Nanobody substitutions against a DUF3347 protein

The target is a DUF3347 domain-containing protein from Prevotellaceae.

Target sequence: MKNKIIALSFFLVSVLTANAQQERVSKQLYTSAYKIATDSKEDVNVRKVASFKVDAITYLNTRTLSAIVDTTKQLSNREIAHLNAQLDSMAYYMHEYVNLFTKEYARANKQKRKKQILKIFRDASINHPFYNDPDKNLVLVYFNSEDYLTQFSLDTNWIAALAEVKKKLSE

Starting nanobody, numbered sequentially rather than by an antibody scheme: QWQLVESGGGLVQAGGSLRLSCTASGFTISDFYMGWYRQTAGNEREWVAFIGLAGARFYADSVKGRFTISRDNAKNTVYLQMNSLKPEDTAVYYCAAVRGPDELASWGQGTPVTVSS

Predicted starting complex, target first:
């Protein structure tokens, strides 16, 4: 397989699901989010949420592909399967995290609570790196509307971050 | 009709800087992943950088810390700021738009960059 095809097709995950069975979770979530983000008839704030999800799954995919194609390592089929399962898990928990944020922010009635929601979710994302990527460009501001503003890192352990925000929200 | 026009390439000494521009017509760049690829003689094109739908910026390991991708949606233009250039950065640079998860990119004509030692 040529290197340019792998580099141009950054969703190599679709190749790994070669039969008529259900597509991988990460690709299902990516495809749904991409459709919403590029729909010019959709509300701009809904498109901004979907756009973040697309970028987050793209980041996970680029890191997974980089690990799989690293020529200095010979990963077993089991190790490759683990990396792909990890991609699906992180994509799922990222999706849940962003949905919970959007819901809790929309439910907040007072500005003080809105600021608390922003801080809770921003801190949990930034304080739980997954790859320890030093690239500061991974911190995003993707909502810029009158209703909410947030910053999430694409390099987030979405499982740990979701657990933290649920703990802080519940009590 | 979709068109991508690259500009800003040229000859520069090692350690120098160049800024590439890519202006799109026929479509809105903010609806797509936009990126840069490069190609040396006798080799396949290699990915250099993407800018995502929410503005996330992704870089190949060989250019991290030296190159910066950006866009100006009002001008429908994508930029690649290339600093600390090395002779190994010598290539033809192509702007690209990614149309979907499994779709090939649309390409510009390319702009040559030569980095002399």
């Amino acid at each position: 397989m040529k290197n340019k095809i792998i580099a141009l097709s950054f969703f190599l995950v679709s190749v790994l699901t070669a039969n008529a069975q259900q597509e991988r979770v990460s690709k299902q979530l990516y495809t749904s989010a991409y459709k919403i983000a590029t729909d010019s008839k959709e509300d701009v704030n809904v498109r901004k949420v979907a756009s973040f999800k697309v970028d987050a799954i793209t980041y996970l995919n680029t890191r997974t592909l980089s690990a799989i194609v690293d020529t200095t390592k010979q990963l077993s089929n089991r190790e490759i399967a683990h990396l792909n399962a990890q991609l699906d898990s992180m994509a799922y928990y990222m999706h849940e995290y962003v949905n919970l944020f959007t819901k809790e922010y929309a439910r907040a009635n007072k500005q003080k609570r809105k600021k608390q929601i922003l801080k809770i979710f921003r801190d949990a994302s930034i304080n739980h790196p997954f790859y320890n990527d030093p690239d500061k460009n991974l911190v995003l501001v993707y909502f810029n509307s009158e209703d909410y503003l947030t910053q999430f890192s694409l390099d987030t352990n979405w499982i740990a971050a979701l657990a933290e925000v649920k703990k802080k929200l519940s009590e | 009709q979709w068109q991508l026009v690259e500009s800003g390439g040229g000859l520069v000494q090692a350690g120098g800087s160049l800024r590439l521009s890519c202006t799109a017509s026929g479509f809105t760049i903010s609806d797509f992943y936009m990126g840069w690829y490069r190609q040396t003689a006798g080799n396949e094109r290699e990915w250099v950088a993407f800018i995502g739908l929410a503005g996330a910026r992704f870089y190949a390991d060989s250019v991290k810390g030296r190159f910066t991708i950006s866009r100006d949606n009002a001008k429908n233009t994508v930029y690649l700021q290339m600093n600390s250039l090395k002779p190994e950065d010598t290539a033809v640079y192509y702007c690209a738009a990614v149309r979907g998860p499994d779709e090939l990119a649309s390409w510009g004509q390319g702009t040559p960059v030569t980095v002399s030692s």

All structures and outcomes here are computed predictions, and none has been measured.

What does p.Asp31Glu do in the binder's CDR1, where Asp31 forms a salt bridge with target Arg47?

Result: Predicted affinity rises, and this mutant becomes the working design. The binder shifts, Glu31 only grazes target Tyr34 and Thr38, and both the salt bridge and binder Ala56's contact with target Leu140 disappear. These contacts do not explain the gain.

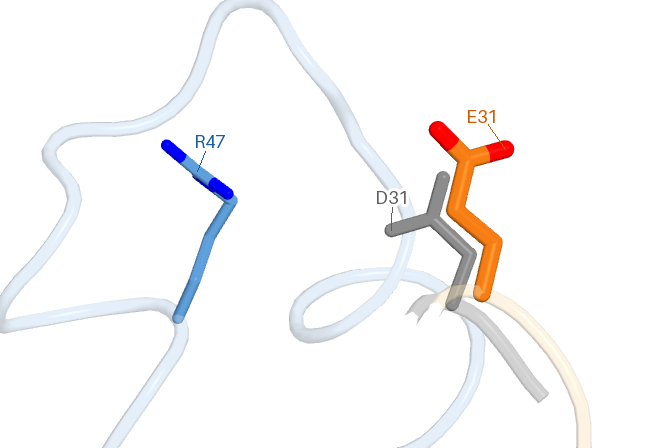
The p.Asp31Glu site, with the old side chain in gray, the new one in orange and target Arg47 in blue. In every panel, a dashed line is a polar contact in that particular model; only those that persist from model to model count as bonds in the text.

How does p.Pro101Leu fare in CDR3, where the proline rests against target Lys27 and Tyr30?

Result: The mutant comes out behind in the prediction and is set aside. Leu101 meets target Phe11 and Lys27, while binder Asp102 loses its salt bridge to Lys27. Removing the rigid ring may let the loop settle less favorably in this background.

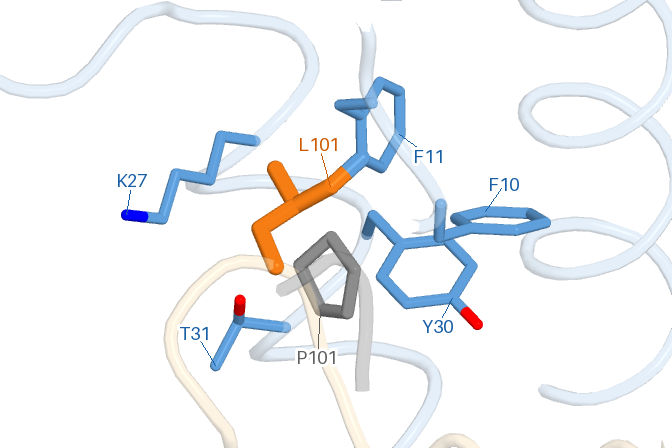
The p.Pro101Leu substitution beside target Phe11, Lys27 and Tyr30.

What follows from p.Leu53Glu in CDR2, where leucine lies against target Tyr34, Ser51 and Val54 and its backbone hydrogen-bonds to Asp55?

Result: Predicted affinity falls, so leucine stays. In a shifted pose, Glu53 merely brushes target Ser51, and binder Ala54 loses its backbone bond to Asp55. A carboxylate probably suits neither this largely nonpolar patch nor the acidic Asp55 beside it.

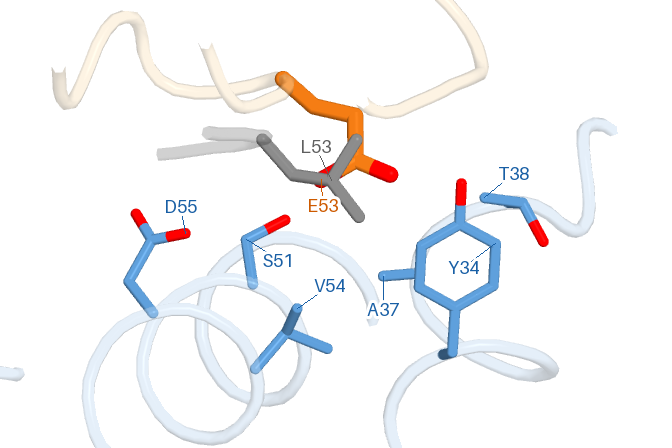
The p.Leu53Glu substitution among target Tyr34, Ser51, Val54 and Asp55.

What if p.Leu53Ile, at that same patch, is combined with p.Asp102Trp, which replaces the CDR3 salt-bridge partner of target Lys27?

Result: The mutant comes out far behind in the prediction, and neither substitution is kept. No reliable binding arrangement emerges, so there are no contacts to read. Branching near the backbone at 53 or a bulky ring replacing the charge at 102 could be responsible.

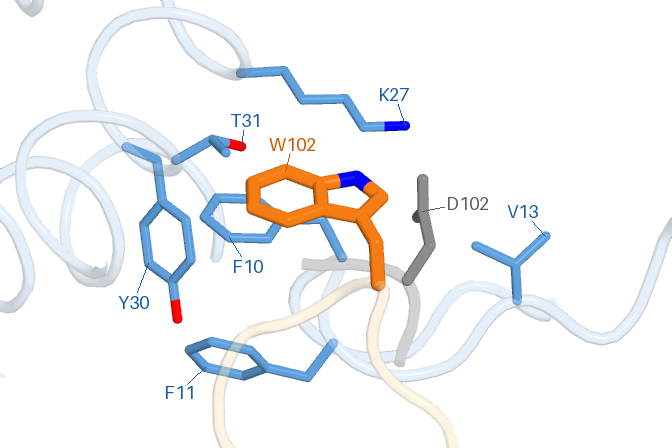
The p.Asp102Trp substitution, laid onto the earlier design's pose, with target Phe10, Phe11, Lys27 and Tyr30.

What is the effect of p.Tyr33Val in CDR1, where tyrosine contacts target Tyr34, Val54, Asp55 and Thr58 and hydrogen-bonds to the last two?

Result: The modelled interface improves, and Val33 joins Glu31 in the working design. Valine only skims target Tyr30, Val54 and Thr58, but binder Phe50 now reaches target Thr62. The smaller side chain may let the neighboring surface seat better against this helix, outweighing the lost hydrogen bonds.

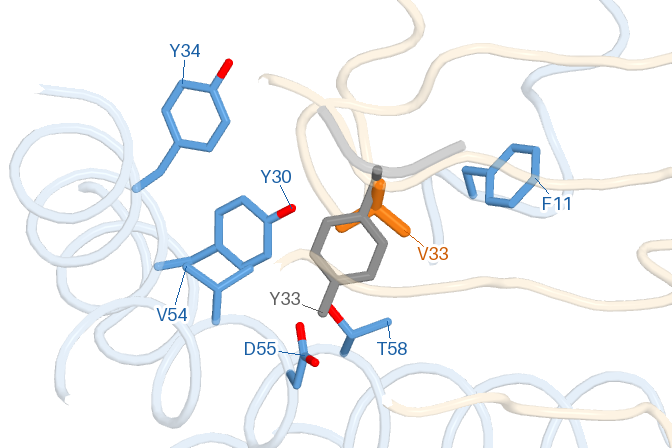
The p.Tyr33Val substitution facing target Tyr34, Val54, Asp55 and Thr58.

How does the design respond to p.Gly52Ser, at a CDR2 glycine just within reach of target Asp55?

Result: The predicted effect is strongly negative, and glycine is retained. The mutant cannot be placed on the target with confidence. Even a small side chain may crowd this spot or alter the loop whose backbone surrounds Asp55.

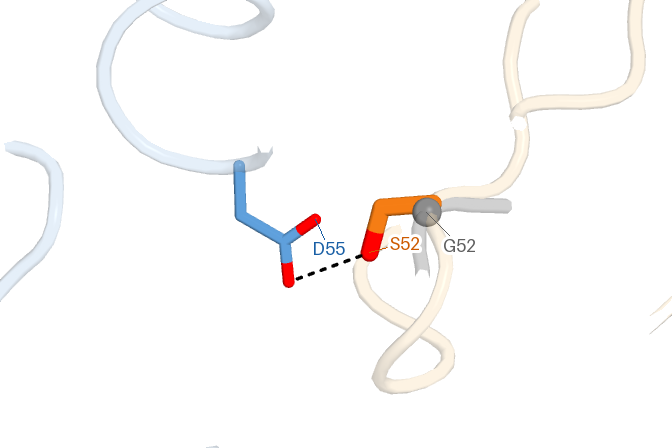
The p.Gly52Ser substitution next to target Asp55.

What happens with p.Ala54Pro in CDR2, where alanine touches target Ser51 and Asp55 and bonds to Asp55 through its backbone?

Result: This mutant is predicted to bind much more weakly and is dropped. Pro54 sits against target Asp55, Tyr142 and Tyr148 without the hydrogen bond, and binder Leu53 leaves target Tyr34 and Ser51. Proline has no amide hydrogen to donate and restricts the backbone, which likely explains the disruption.

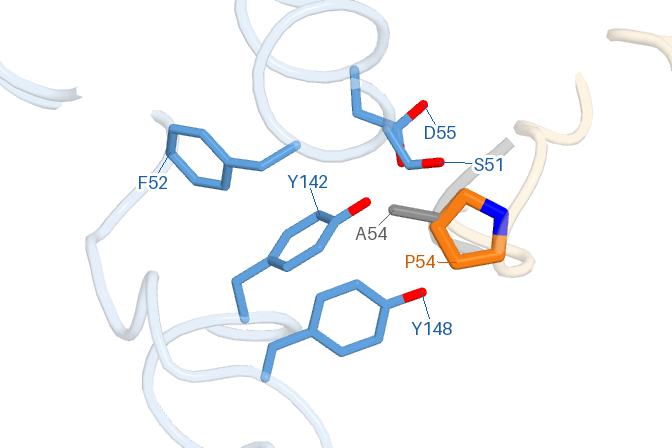
The p.Ala54Pro substitution with target Ser51, Asp55, Tyr142 and Tyr148.

What does p.Arg99Pro do in CDR3, where arginine makes only glancing contact with target Tyr34?

Result: The modelled interface deteriorates, so Arg99 remains. Pro99 touches Tyr34 just as lightly, and binder Val33 gains a backbone bond to that residue. The contacts leave the decline unexplained, though proline may constrain the loop unfavorably.

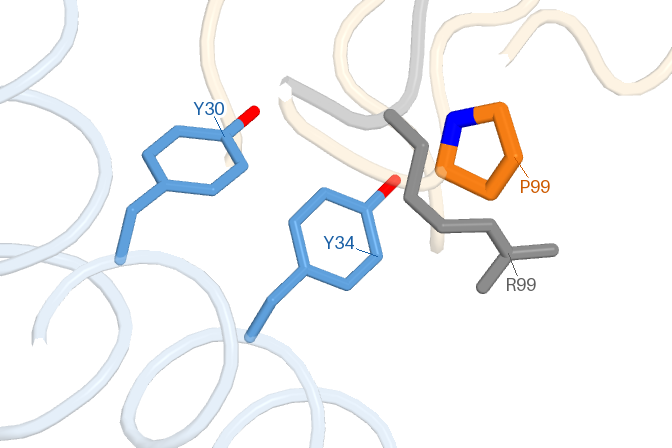
The p.Arg99Pro substitution near target Tyr30 and Tyr34.

How do p.Pro101Leu and p.Leu104Val fare together in CDR3, with Pro101 now resting on target Tyr30 and Leu104 on target Leu8?

Result: The pair comes out ahead in the prediction, and both enter the working design. As the pose shifts, Leu101 nestles among target Ser26, Tyr30, Ile57 and Asn61, while Val104 has no lasting contact. Binder Asp102 trades its salt bridge with target Lys27 for a hydrogen bond to Asn61.

Leucine plausibly fills a space between the target's helices. Since it was unfavorable alone, when the binder still had Tyr33, its fit may depend on Val33, Val104 or both, and neither new substitution can take sole credit.

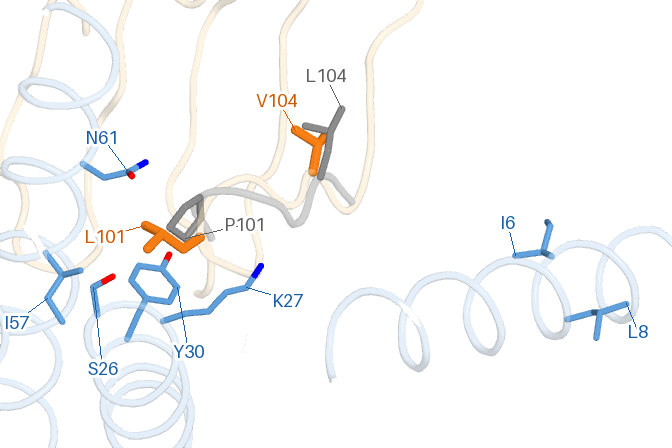
The p.Pro101Leu and p.Leu104Val substitutions with target Leu8, Ser26, Tyr30, Ile57 and Asn61.

What comes of p.Tyr59Asn, at a CDR2 tyrosine that grazes target Asp135?

Result: Predicted affinity is about the same, and the working design keeps its tyrosine. Asn59 makes no consistent target contact, and binder Arg99 loses the packing it now has against target Tyr34. The ring at binder position 59 seems to contribute little.

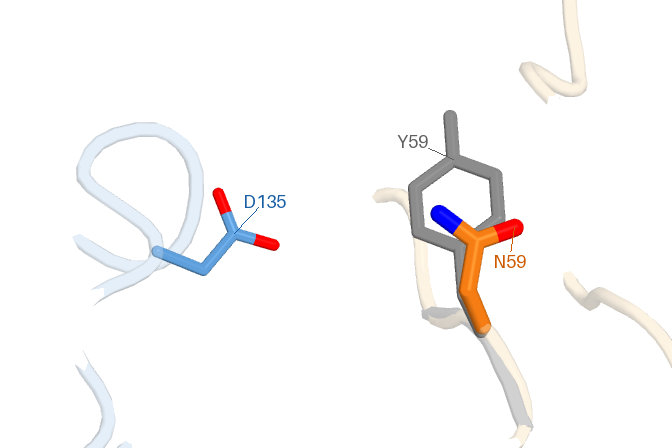
The p.Tyr59Asn substitution beside target Asp135.

And p.Gly55His, at a CDR2 glycine whose backbone hydrogen-bonds to target Asp55?

Result: The predicted effect is roughly neutral, and the substitution is not adopted. His55 preserves the bond, while binder Ala54 gains packing with target Asp55 and binder Arg99 loses it with target Tyr34. Histidine is probably tolerated because this bond relies on the main chain.

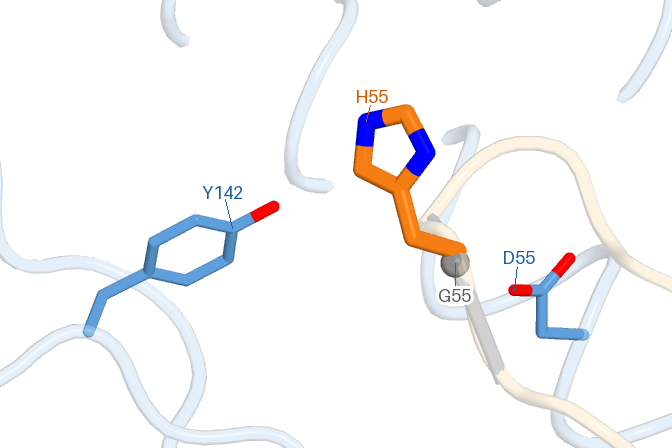
The p.Gly55His substitution with target Asp55 and Tyr142.

What does p.Glu31Thr do, now that the backbone of binder Glu31 hydrogen-bonds to target Tyr34?

Result: The two designs come out about level in the prediction, and Glu31 stays. Threonine keeps the backbone bond and adds contact with target Thr38, suggesting that a negative charge is not needed here.

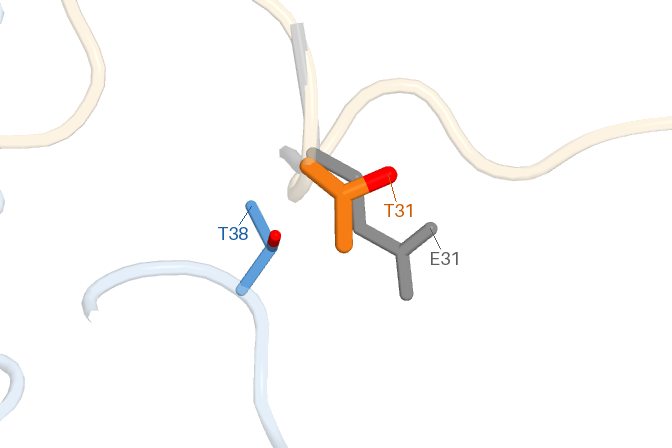
The p.Glu31Thr substitution next to target Thr38.

What happens when p.Leu53Val is paired with p.Phe58Tyr in CDR2, where Leu53 covers target Tyr34, Ser51 and Val54, and Phe58 lies against target Asp55, Thr58, Tyr59 and Leu154?

Result: Predicted affinity falls sharply, no dependable pose is found, and the pair is discarded. Valine may be too short for leucine's patch, or tyrosine's hydroxyl may be hard to accommodate in a snug site. Their effects cannot be separated.

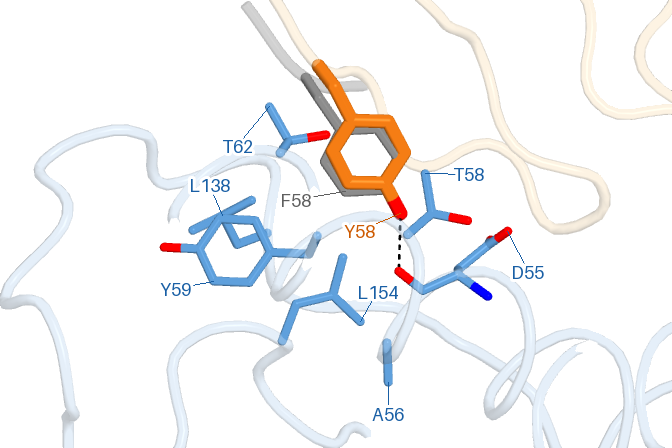
The p.Phe58Tyr substitution among target Asp55, Thr58, Tyr59 and Leu154.

How do p.Ala56Ile and p.Arg57Thr affect CDR2, where Ala56 touches target Leu140 and Asp55, bonding to the latter through its backbone, and Arg57 brushes target Asp135 and Leu138?

Result: The mutant is predicted to bind more weakly and is not carried forward. Ile56 contacts target Asp55, Val141 and Leu154, and Thr57 skims Leu138, but binder positions 55 and 56 both lose their backbone bonds to Asp55. Isoleucine's bulk may displace the loop, although threonine could contribute too.

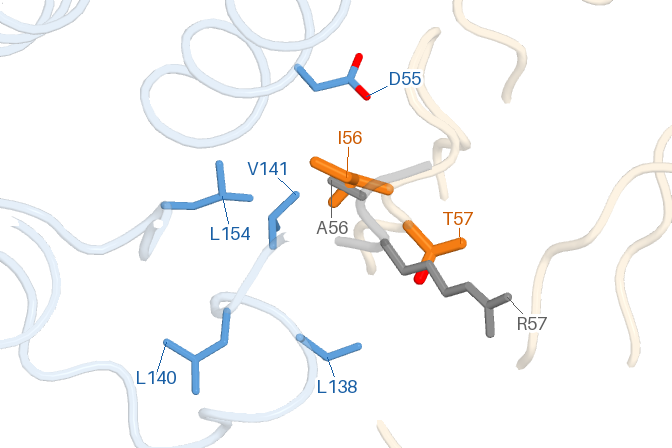
The p.Ala56Ile and p.Arg57Thr substitutions with target Asp55, Leu138, Leu140, Val141 and Leu154.

What about p.Val98Asp with p.Glu103Pro in CDR3, where Val98 lightly touches target Tyr34 and Glu103 has no regular partner on the target?

Result: The predicted effect is negative, leaving the working design unchanged. The binder moves, Asp98 hydrogen-bonds to the backbone of target Phe10, and Pro103 grazes target Ile6, Ala7 and Leu8. Binder Leu101 loses target Ile57 and Asn61, and binder Asp102 loses its bond to Asn61. Contacts near the target's N-terminus appear a poor exchange for those on the helix.

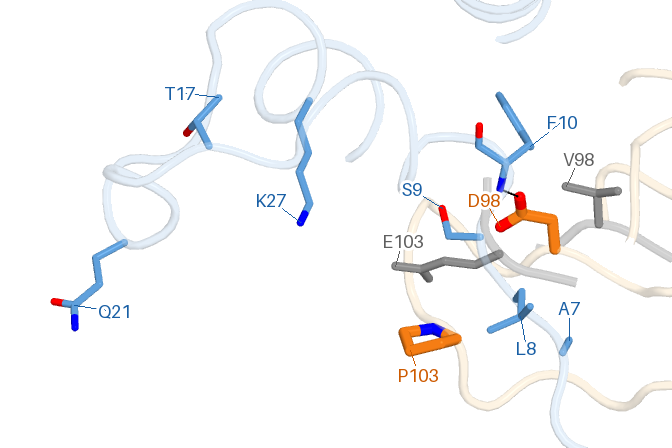
The p.Val98Asp and p.Glu103Pro substitutions near target Ala7, Leu8 and Phe10.

What follows from p.Ala54Gly plus p.Arg99Pro, with binder Ala54 touching target Ser51 and bonding to Asp55, and binder Arg99 leaning on target Tyr34?

Result: The modelled interface deteriorates greatly, and neither is retained. In a shifted pose, Gly54 keeps the backbone bond but loses Ser51, Pro99 hardly reaches Tyr34, and binder Phe50 leaves target Thr62. Pro99 alone cost less in an earlier background, so a more flexible CDR2 may add to the penalty, though glycine's share is not isolated.

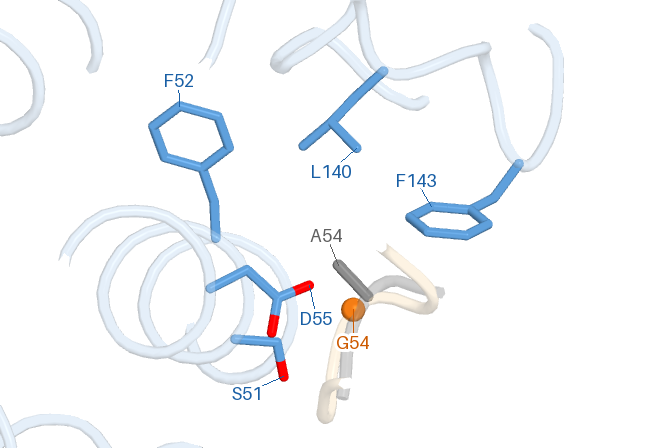
The p.Ala54Gly substitution with target Ser51, Phe52 and Asp55.

How does p.Ala56Pro fare with p.Arg99Tyr, given that binder Ala56 bonds to target Asp55 and touches Leu140, while binder Arg99 rests on target Tyr34?

Result: The mutant comes out behind in the prediction and is not kept. Tyr99 maintains contact with Tyr34, and Pro56 meets target Asp55, Leu140 and Leu154, but the backbone bonds from binder positions 55 and 56 vanish. Proline's missing amide hydrogen is a plausible cause, though a cost from tyrosine cannot be excluded.

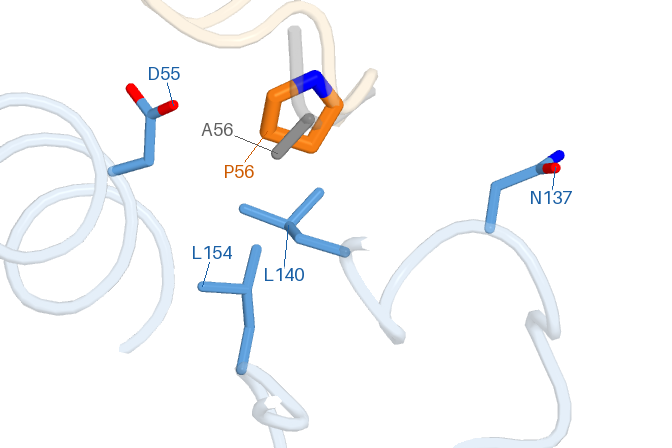
The p.Ala56Pro substitution beside target Asp55, Leu140 and Leu154.

The best design in the series carries p.Asp31Glu, p.Tyr33Val, p.Pro101Leu and p.Leu104Val. It comes out far ahead of the start in the prediction, with a confidently modelled interface.

Final sequence: QWQLVESGGGLVQAGGSLRLSCTASGFTISEFVMGWYRQTAGNEREWVAFIGLAGARFYADSVKGRFTISRDNAKNTVYLQMNSLKPEDTAVYYCAAVRGLDEVASWGQGTPVTVSS

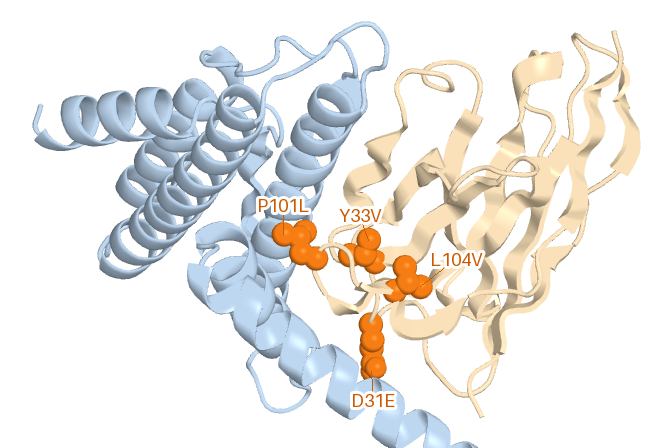
The whole final complex, with the target in pale blue, the binder in pale orange and side chains that differ from the start as orange spheres.

What does this target want from a binder? The predictions favor a CDR2 whose backbone, at positions 53 to 56, surrounds target Asp55 with hydrogen bonds. Glycine at 52 and alanines at 54 and 56 suit that arrangement, while 55 also accepts histidine. Nonpolar side chains flank it: binder Leu53 on target Tyr34, Ser51 and Val54, and binder Phe58 on target Thr58, Tyr59 and Leu154. Binder Trp47 and Phe50 extend the packing to target Thr62.

They also favor valine over tyrosine at binder position 33 and, in the company of Val33 and Val104, a leucine at 101 reaching target Tyr30 and Ile57, with binder Asp102 bonding to target Asn61. Binder position 31 takes glutamate or threonine about equally well, and 59 takes tyrosine or asparagine.

The predictions disfavor serine at binder position 52, glutamate at 53 and proline at 54 or 99. Isoleucine or valine at 53 and isoleucine or proline at 56 also warrant caution, although they appear only in paired substitutions. New contacts alone are a poor guide: the mutants that give up CDR2 backbone bonds to target Asp55 all fall behind in the prediction, whatever they gain elsewhere.